Q: The target is 6-carboxy-5,6,7,8-tetrahydropterin synthase from Clostridium: MKEKYILKYFLNAKHYVFIDGKKSIIHPHNWQLELDVKVESDEMISFRVIDKKIDEILNKFDDKVLNDEKEFQGIDTTTENICRVLWKIINHSLNGTGYLLTSLKISENPSRTFVLER

The starting design is a 66-residue minibinder: MTEAERLLRLVDKYLREWGLAELLSIYQRGDKIFVWFRNTRGEDMSVLFKIKESGEAEPDAPPFVV

A model of the two together, with the target as the first chain:
């Protein structure tokens, strides 16, 4: 039996993407994020501290145009690529916390979710 | 009372004014409430609310189609 916690956050930001080689208009999204984490240590930090770490990452991008942020330099800011960038940042941020990121899910609408799994 | 029911009470008047037909997702993160809903025209909508110091929630911006 595998055990995990699912932590829910969202990213409020703006972006543009390339469609058929053409740059879209800048438009907002409220991307829903779900983090699946497993416990790796008996002496893990509290979820309040985890929430603070994740909120710091997401607040950095809050209401920003993601394409202008250094973490997205040279990256077409598709939902999939946003997920790939956030995976690296979140995974690094969780180092030493006693939690391991096993899945990151991102949705820009209720119909489709992109998932990265370890 | 569920957390979703509590949050809905804070924002229900706005969602009804915007033609709420189906609530798809609602949850809170700090002082923000995130909502996806389907309107009476069949469009899926996204809106963000901020909770004021009074405890009341107000939309941060108009809802938009997702």
């Amino acid at each position: 039996m595998k055990e995990k916690y699912i932590l829910k956050y969202f990213l409020n930001a703006k972006h543009y993407v390339f469609i058929d080689g053409k740059k879209s208009i800048i438009h907002p999204h409220n991307w829903q994020l779900e983090l699946d984490v497993k416990v790796e240590s008996d002496e893990m930090i509290s979820f309040r501290v985890i929430d603070k770490k994740i909120d710091e990452i997401l607040n950095k991008f809050d209401d920003k145009v993601l394409n202008d942020e250094k973490e997205f330099q040279g990256i077409d800011t598709t939902t999939e690529n946003i997920c790939r960038v956030l995976w690296k940042i979140i995974n690094h941020s969780l180092n030493g916390t006693g939690y391991l990121l096993t899945s990151l899910k991102i949705s820009e609408n209720p119909s489709r979710t992109f998932v990265l799994e370890r | 009372m569920t957390e979703a029911e509590r949050l809905l009470r804070l924002v229900d008047k706005y969602l009804r004014e915007w033609g709420l037909a189906e609530l798809l997702s609602i949850y809170q993160r700090g002082d923000k409430i995130f909502v996806w809903f389907r309107n009476t025209r069949g469009e899926d909508m996204s809106v963000l609310f901020k909770i004021k110091e009074s405890g009341e929630a107000e939309p941060d911006a108009p809802p938009f189609v997702v």

Where do the two meet?

A: Three binder strands and a loop face a site made largely of target strands, including K8, Y9, F10, N12, P28, H29, N30, Q32 and S107. The target also presents a loop running from E108 to S111, and the acidic residues D51, D55, D62 and D63. No experiments stand behind the structures or binding outcomes here; all are predictions. Each trial is compared with the reference, meaning the best design so far.

Q: The first swap in the binder is Y27Q. What does it do?

A: Y27, on the first strand, lies against target K8, Y9 and F10 and hydrogen-bonds to the Y9 backbone. With glutamine, predicted affinity is about the same, so the reference stays. Q27 touches only F10, which suggests that the tyrosine's other contacts add little.

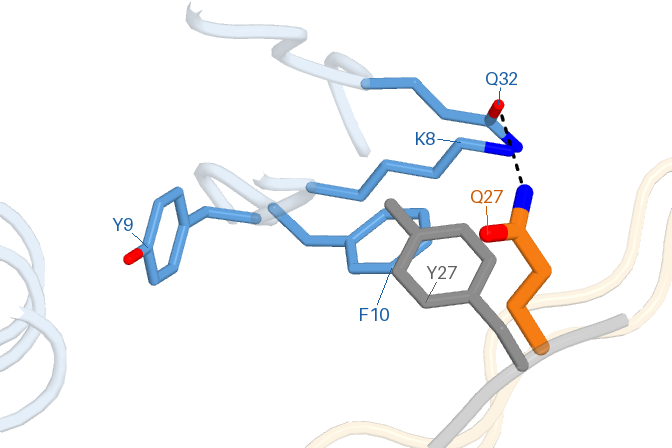
Y27Q is shown beside target K8, Y9, F10 and Q32, with the old side chain gray, the new one orange and the target's residues blue. Only one of the repeated predictions is pictured each time, with dashes for its possible hydrogen bonds; the text goes by what most predictions agree on, which may be fewer bonds.

Q: What about R29E, on the same strand?

A: R29 rests on target Y9, F10 and D51 and forms salt bridges with D51 and D55. The variant comes out behind in the prediction. Its placement is uncertain, but a negative charge would probably be repelled by the aspartates that attract arginine.

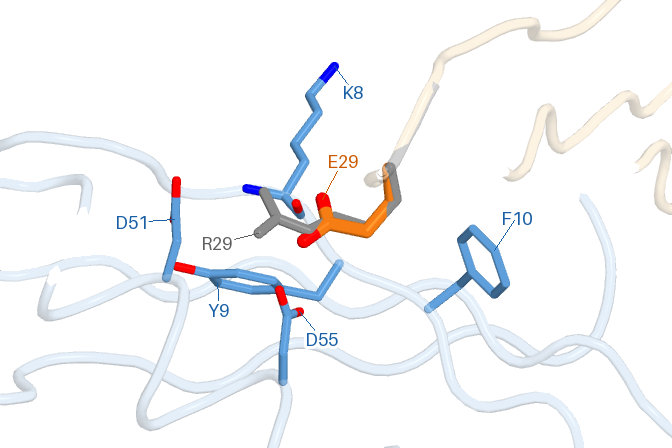
R29E is laid onto the earlier design's pose, near target Y9, F10, D51 and D55.

Q: And D44V, on the third strand?

A: D44 only grazes target P110 and S111. Predicted affinity hardly moves, and the swap is not kept. Valine settles against P110 and binder L48 reaches target N30, while binder L24 leaves P110 and binder K32 loses its salt bridge to target D62. The gains and losses may cancel.

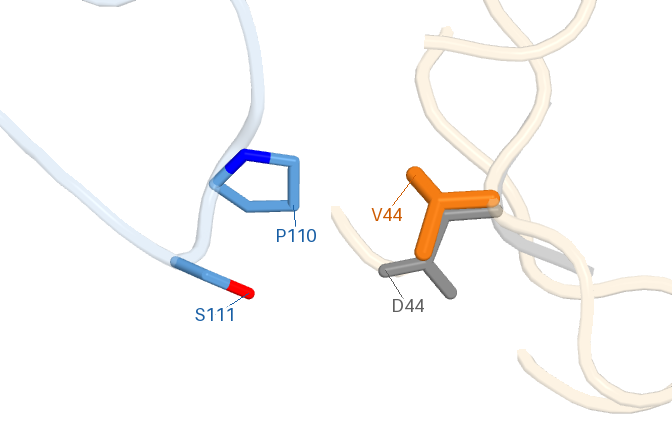
D44V is shown with target P110 and S111.

Q: How does F34I fare?

A: F34, on the second strand, sits against target F10 and N30. The prediction puts the variant about level with the reference, which stays. No reliable pose emerges, so contacts cannot explain the tolerance.

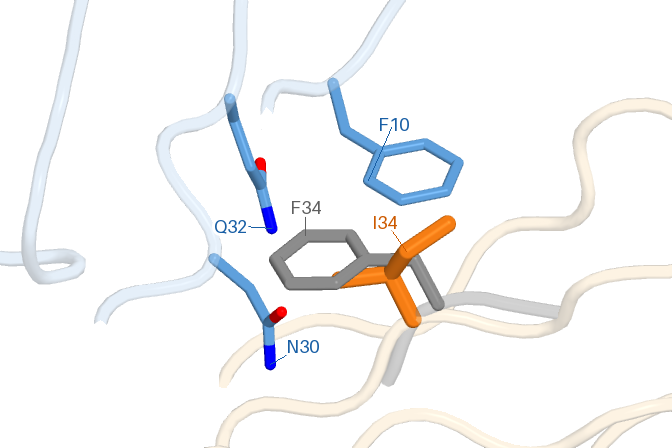
F34I appears beside target F10, N30 and Q32.

Q: What happens with V66W?

A: V66, at the end of the binder's terminal loop, touches target N109. Predicted affinity is lower with tryptophan. The new arrangement is unclear, though the ring may be too bulky for this spot.

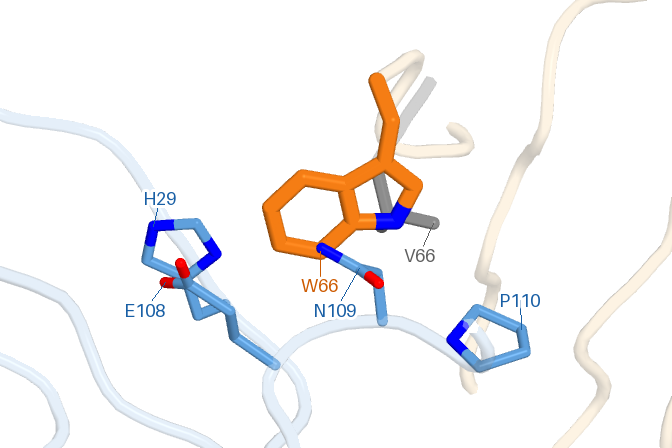
V66W is shown with target H29, E108, N109 and P110.

Q: What does F34Y do?

A: It adds a hydroxyl to the ring that meets target F10 and N30. This comes out ahead in the prediction and becomes the reference. Y34 keeps the same partners, but its neighbours shift. Binder R29 gains a hydrogen bond to the backbone of target K8, binder W36 trades target Q32 and S107 for F10 and N30, and binder L24 leaves target P110. Tyrosine may suit this partly aromatic, partly polar patch, although no hydrogen bond from its hydroxyl appears.

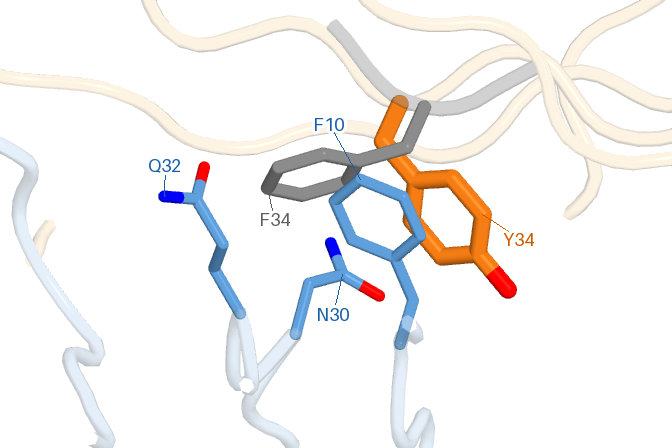
F34Y is shown with target F10, N30 and Q32.

Q: What about Y34V and W36V together?

A: Both rings contact target F10 and N30, and W36 also touches target P110 and hydrogen-bonds to the E108 backbone. The pair has lower predicted affinity. V34 retains its partners, but V36 holds only P110. Binder S25 gains a hydrogen bond to target Q32, while binder Y27 meets target Y9 and takes over from R29 in bonding to the K8 backbone. Lost aromatic surface probably outweighs these gains, though neither swap is tested alone.

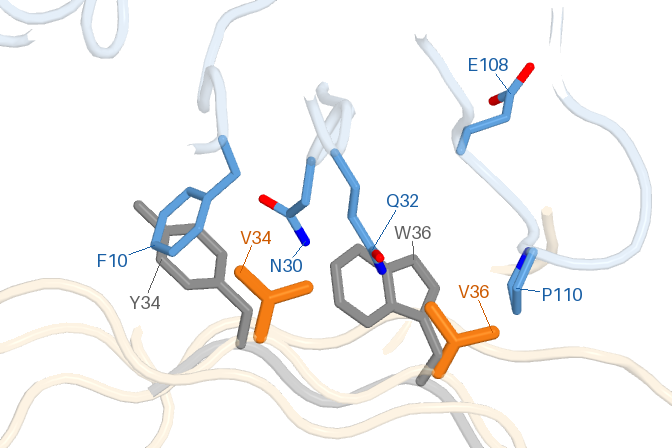
Y34V and W36V appear with target F10, N30, Q32, E108 and P110.

Q: How does R29H with L48R turn out?

A: R29 lies on target Y9 and F10, bonds to the K8 backbone and pairs with D51 and D55. L48, on the third strand, touches target N12. Predicted affinity is far higher, and both swaps enter the reference. Binder H29 fits against Y9, F10 and D55, hydrogen-bonding to D55. R48 keeps N12 and forms salt bridges with target D62 and D63, while binder K32 gives up D62. Reaching that acidic loop is a plausible benefit, but this trial cannot divide the credit.

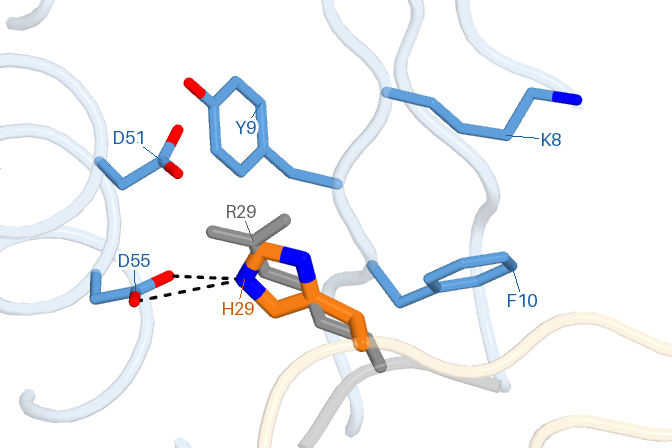
R29H is shown with target K8, Y9, F10, D51 and D55.

Q: And W36R with S46H?

A: In this reference, W36 spreads across target Q32 and S107 through P110, and binder S46 hydrogen-bonds to target N30. The variant falls far behind in the prediction and cannot be placed with confidence. Replacing a broad ring with a charged chain, crowding the serine's position, or both could be responsible.

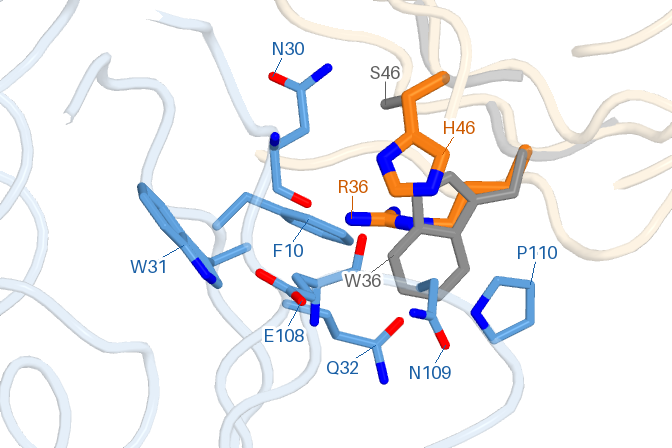
W36R and S46H are laid onto the earlier design's pose, near target N30, Q32, E108, N109 and P110.

Q: What comes of Y34Q with F64W?

A: Y34 meets target F10 and N30, and F64, in the binder's loop, leans on target P28 and H29. Predicted affinity is much lower. Without a dependable pose, the cause stays open: one ring is removed and another enlarged, and either could spoil the fit.

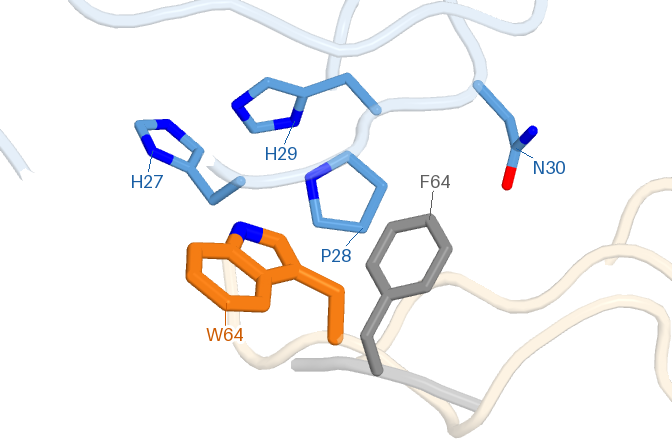
F64W is shown with target H27, P28, H29 and N30.

Q: What does D44I change?

A: D44 makes only glancing contact with target P110. Isoleucine gives higher predicted affinity and is carried forward. It nestles against P110, whose nonpolar ring probably suits a hydrocarbon better than a carboxylate. Valine's lack of effect earlier may reflect its smaller size or the different reference.

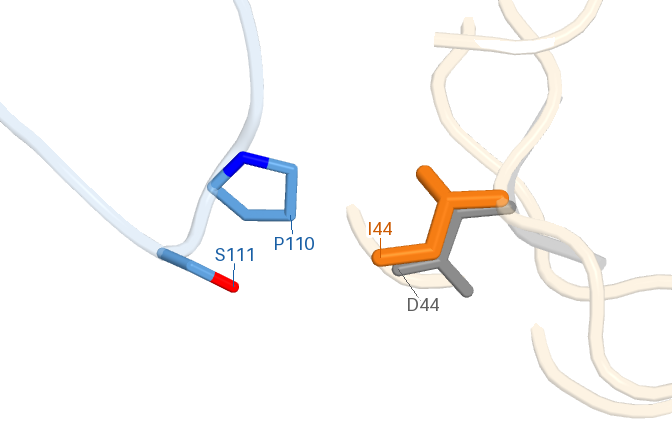
D44I appears beside target P110 and S111.

Q: How about R48S?

A: R48 here lies along target N12 and forms a salt bridge with D62. Serine comes out far behind in the prediction. It loses both partners and just brushes target N30, so arginine's reach and charge seem to matter greatly.

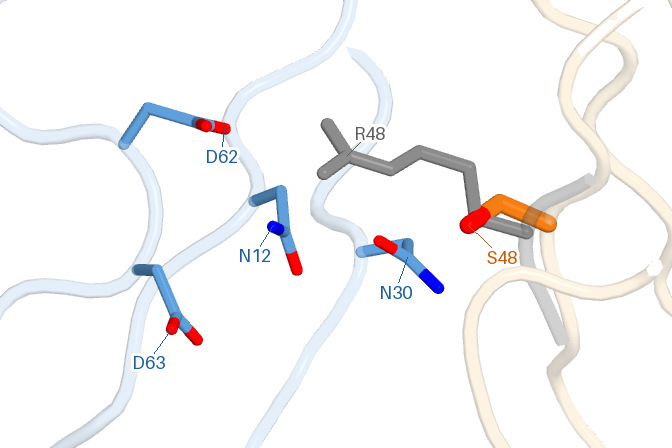
R48S is shown with target N12, N30, D62 and D63.

Q: And F64H?

A: F64 rests against target P28 and H29. With histidine, predicted affinity is lower. H64 touches P28 and hydrogen-bonds to its backbone, but loses target H29. The added bond apparently does not make up for the larger, nonpolar ring.

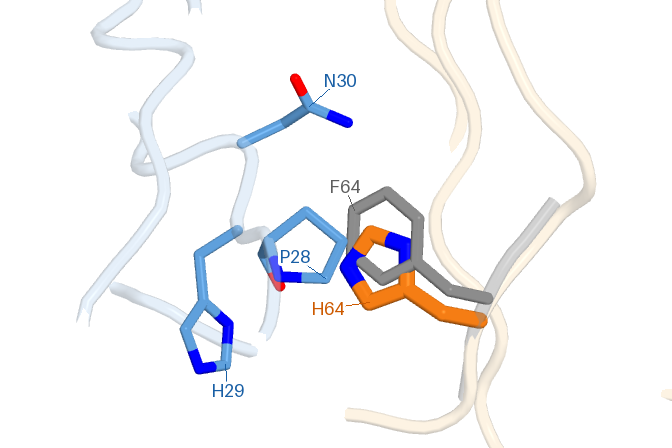
F64H appears with target P28, H29 and N30.

Q: What happens with R48K?

A: The swap replaces the arginine that engages target N12 and D62, and it comes out behind in the prediction. Lysine keeps N12 but makes no salt bridge, while binder Y34 gains a hydrogen bond to N12. Positive charge alone seems insufficient; arginine's longer side chain and broad tip probably reach D62 more easily.

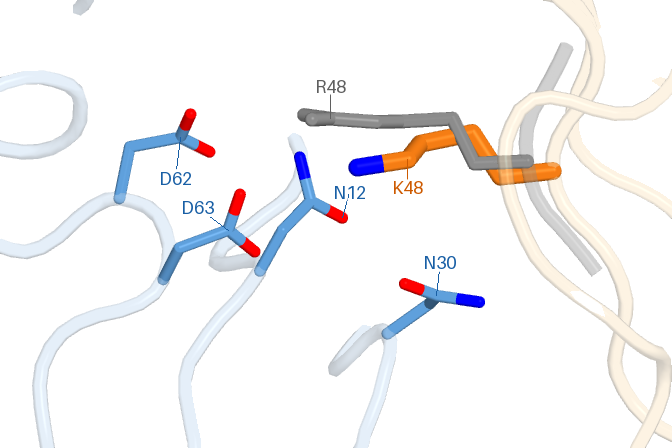
R48K is shown with target N12, N30, D62 and D63.

Q: How does I44W compare?

A: I44 contacts target P110. Predicted affinity is essentially unchanged, so isoleucine stays. Tryptophan covers target N109 and S111 as well as P110, suggesting that extra surface adds little once the proline is well covered.

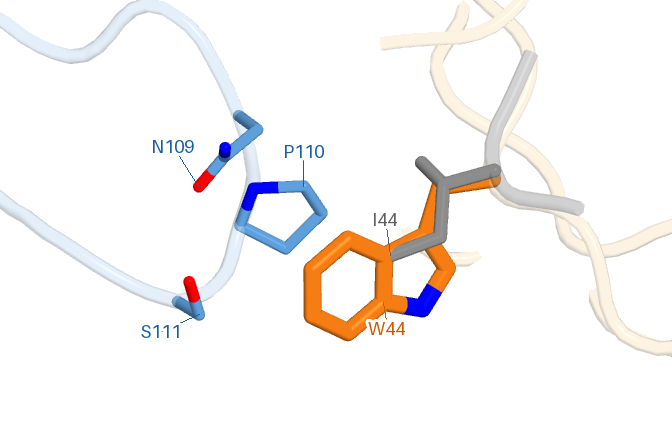
I44W appears beside target N109, P110 and S111.

Q: What about H29M with S46T?

A: Binder H29 touches target Y9, F10 and D55, with a hydrogen bond to D55, and binder S46 bonds to target N30. Together the swaps leave predicted affinity far lower. M29 keeps Y9 and F10 but loses D55, while T46 still bonds to N30. Binder I44 and V66 also come away from target P110 and N109, respectively. The missing D55 bond or a shift caused by threonine's extra methyl could each contribute.

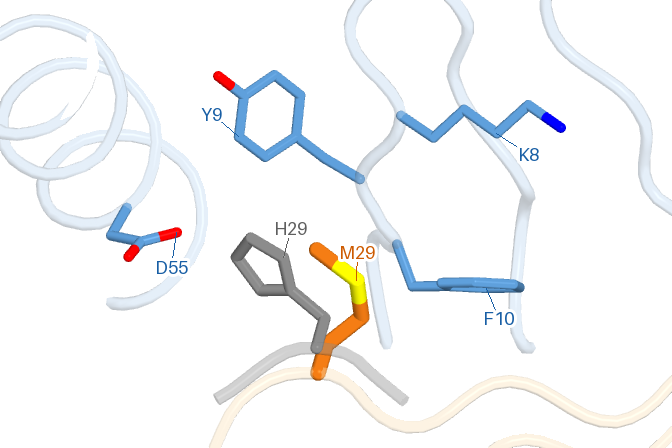
Binder H29M is shown with target K8, Y9, F10 and D55.

Q: And H29Q with S46D?

A: Again, the histidine starts against target Y9, F10 and D55, and the serine bonds to target N30. This pair lands far behind in the prediction. Yet Q29 keeps Y9, F10 and the D55 hydrogen bond and adds a bond to the F10 backbone, while D46 bonds to both the side chain and backbone of N30. These contacts do not explain the drop. Partly burying aspartate's charge might be costly, but that swap is not isolated.

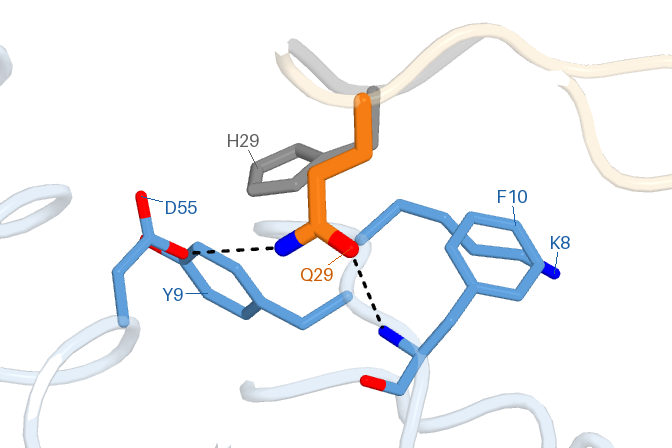
Binder H29Q is shown with target K8, Y9, F10 and D55.

Q: What does Y27F do?

A: Y27 now sits against target K8 and F10 and hydrogen-bonds to K8. The prediction is close to a tie, and tyrosine is retained. F27 keeps the packing without the bond, so the hydroxyl looks dispensable.

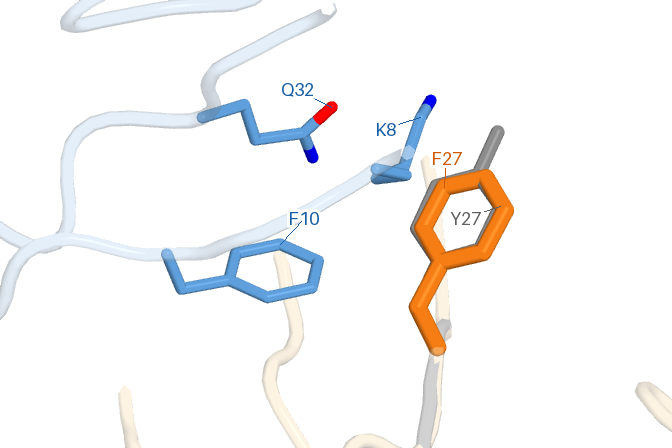
Y27F appears with target K8, F10 and Q32.

Q: How do Y34M and F64Y fare together?

A: Y34 contacts target F10 and N30, and F64 contacts target P28 and H29. Predicted affinity is much lower. All those contacts persist, however, and Y64 adds packing and hydrogen bonds with N30. Binder Y27 also gains target Y9, and binder K32 gains F10. The contacts offer no clear reason, and either swap could carry the cost.

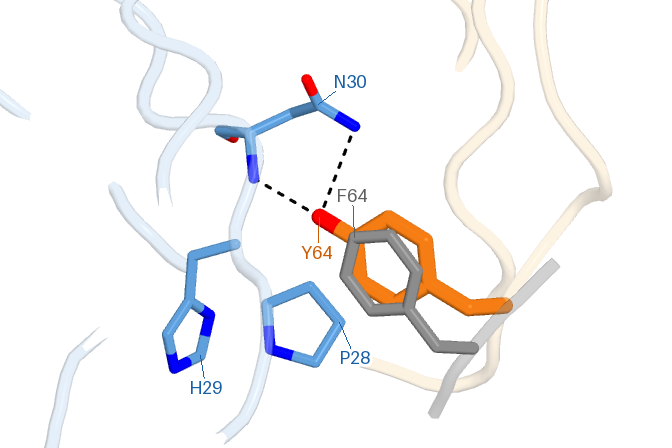
F64Y is shown with target P28, H29 and N30.

Q: Which design is best overall?

A: The one carrying R29H, F34Y, D44I and L48R. Its predicted affinity is far higher than the starting design's, and its interface is modelled with confidence.

Its sequence is: MTEAERLLRLVDKYLREWGLAELLSIYQHGDKIYVWFRNTRGEIMSVRFKIKESGEAEPDAPPFVV

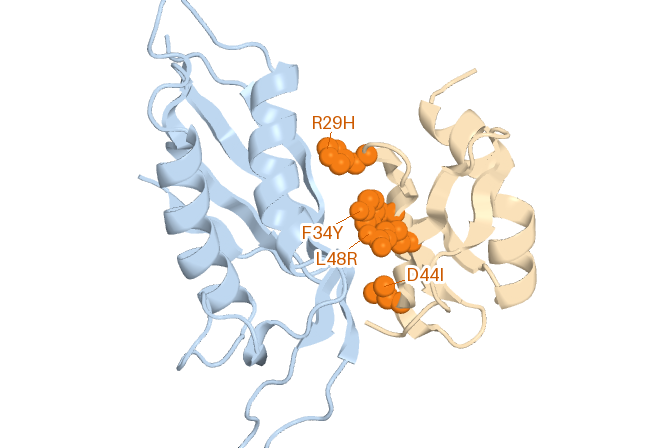
The whole final complex is shown with the target pale blue, the binder pale orange and the side chains that differ from the start as orange spheres.

Q: So what does this target want from a binder?

A: The predictions favor arginine at binder position 48, reaching along target N12 to D62; tyrosine at 34, against target F10 and N30; and a sizeable nonpolar residue at 44, on target P110, where isoleucine is enough. They also favor phenylalanine over histidine at 64, against target P28 and H29, and valine over tryptophan at 66, beside target N109.

The best design also has histidine at 29 bonding to target D55, tryptophan at 36 covering target Q32 and S107 through P110, and serine at 46 bonding to target N30. Support for these comes from paired swaps, so their individual worth is less certain. Binder position 27 is forgiving, accepting glutamine or phenylalanine.

The predictions argue against an acid at binder position 29, a shorter side chain at 48, and stripping the rings from 34 and 36 together. Nor do they reliably reward extra hydrogen bonds: several variants gain them and still have lower predicted affinity.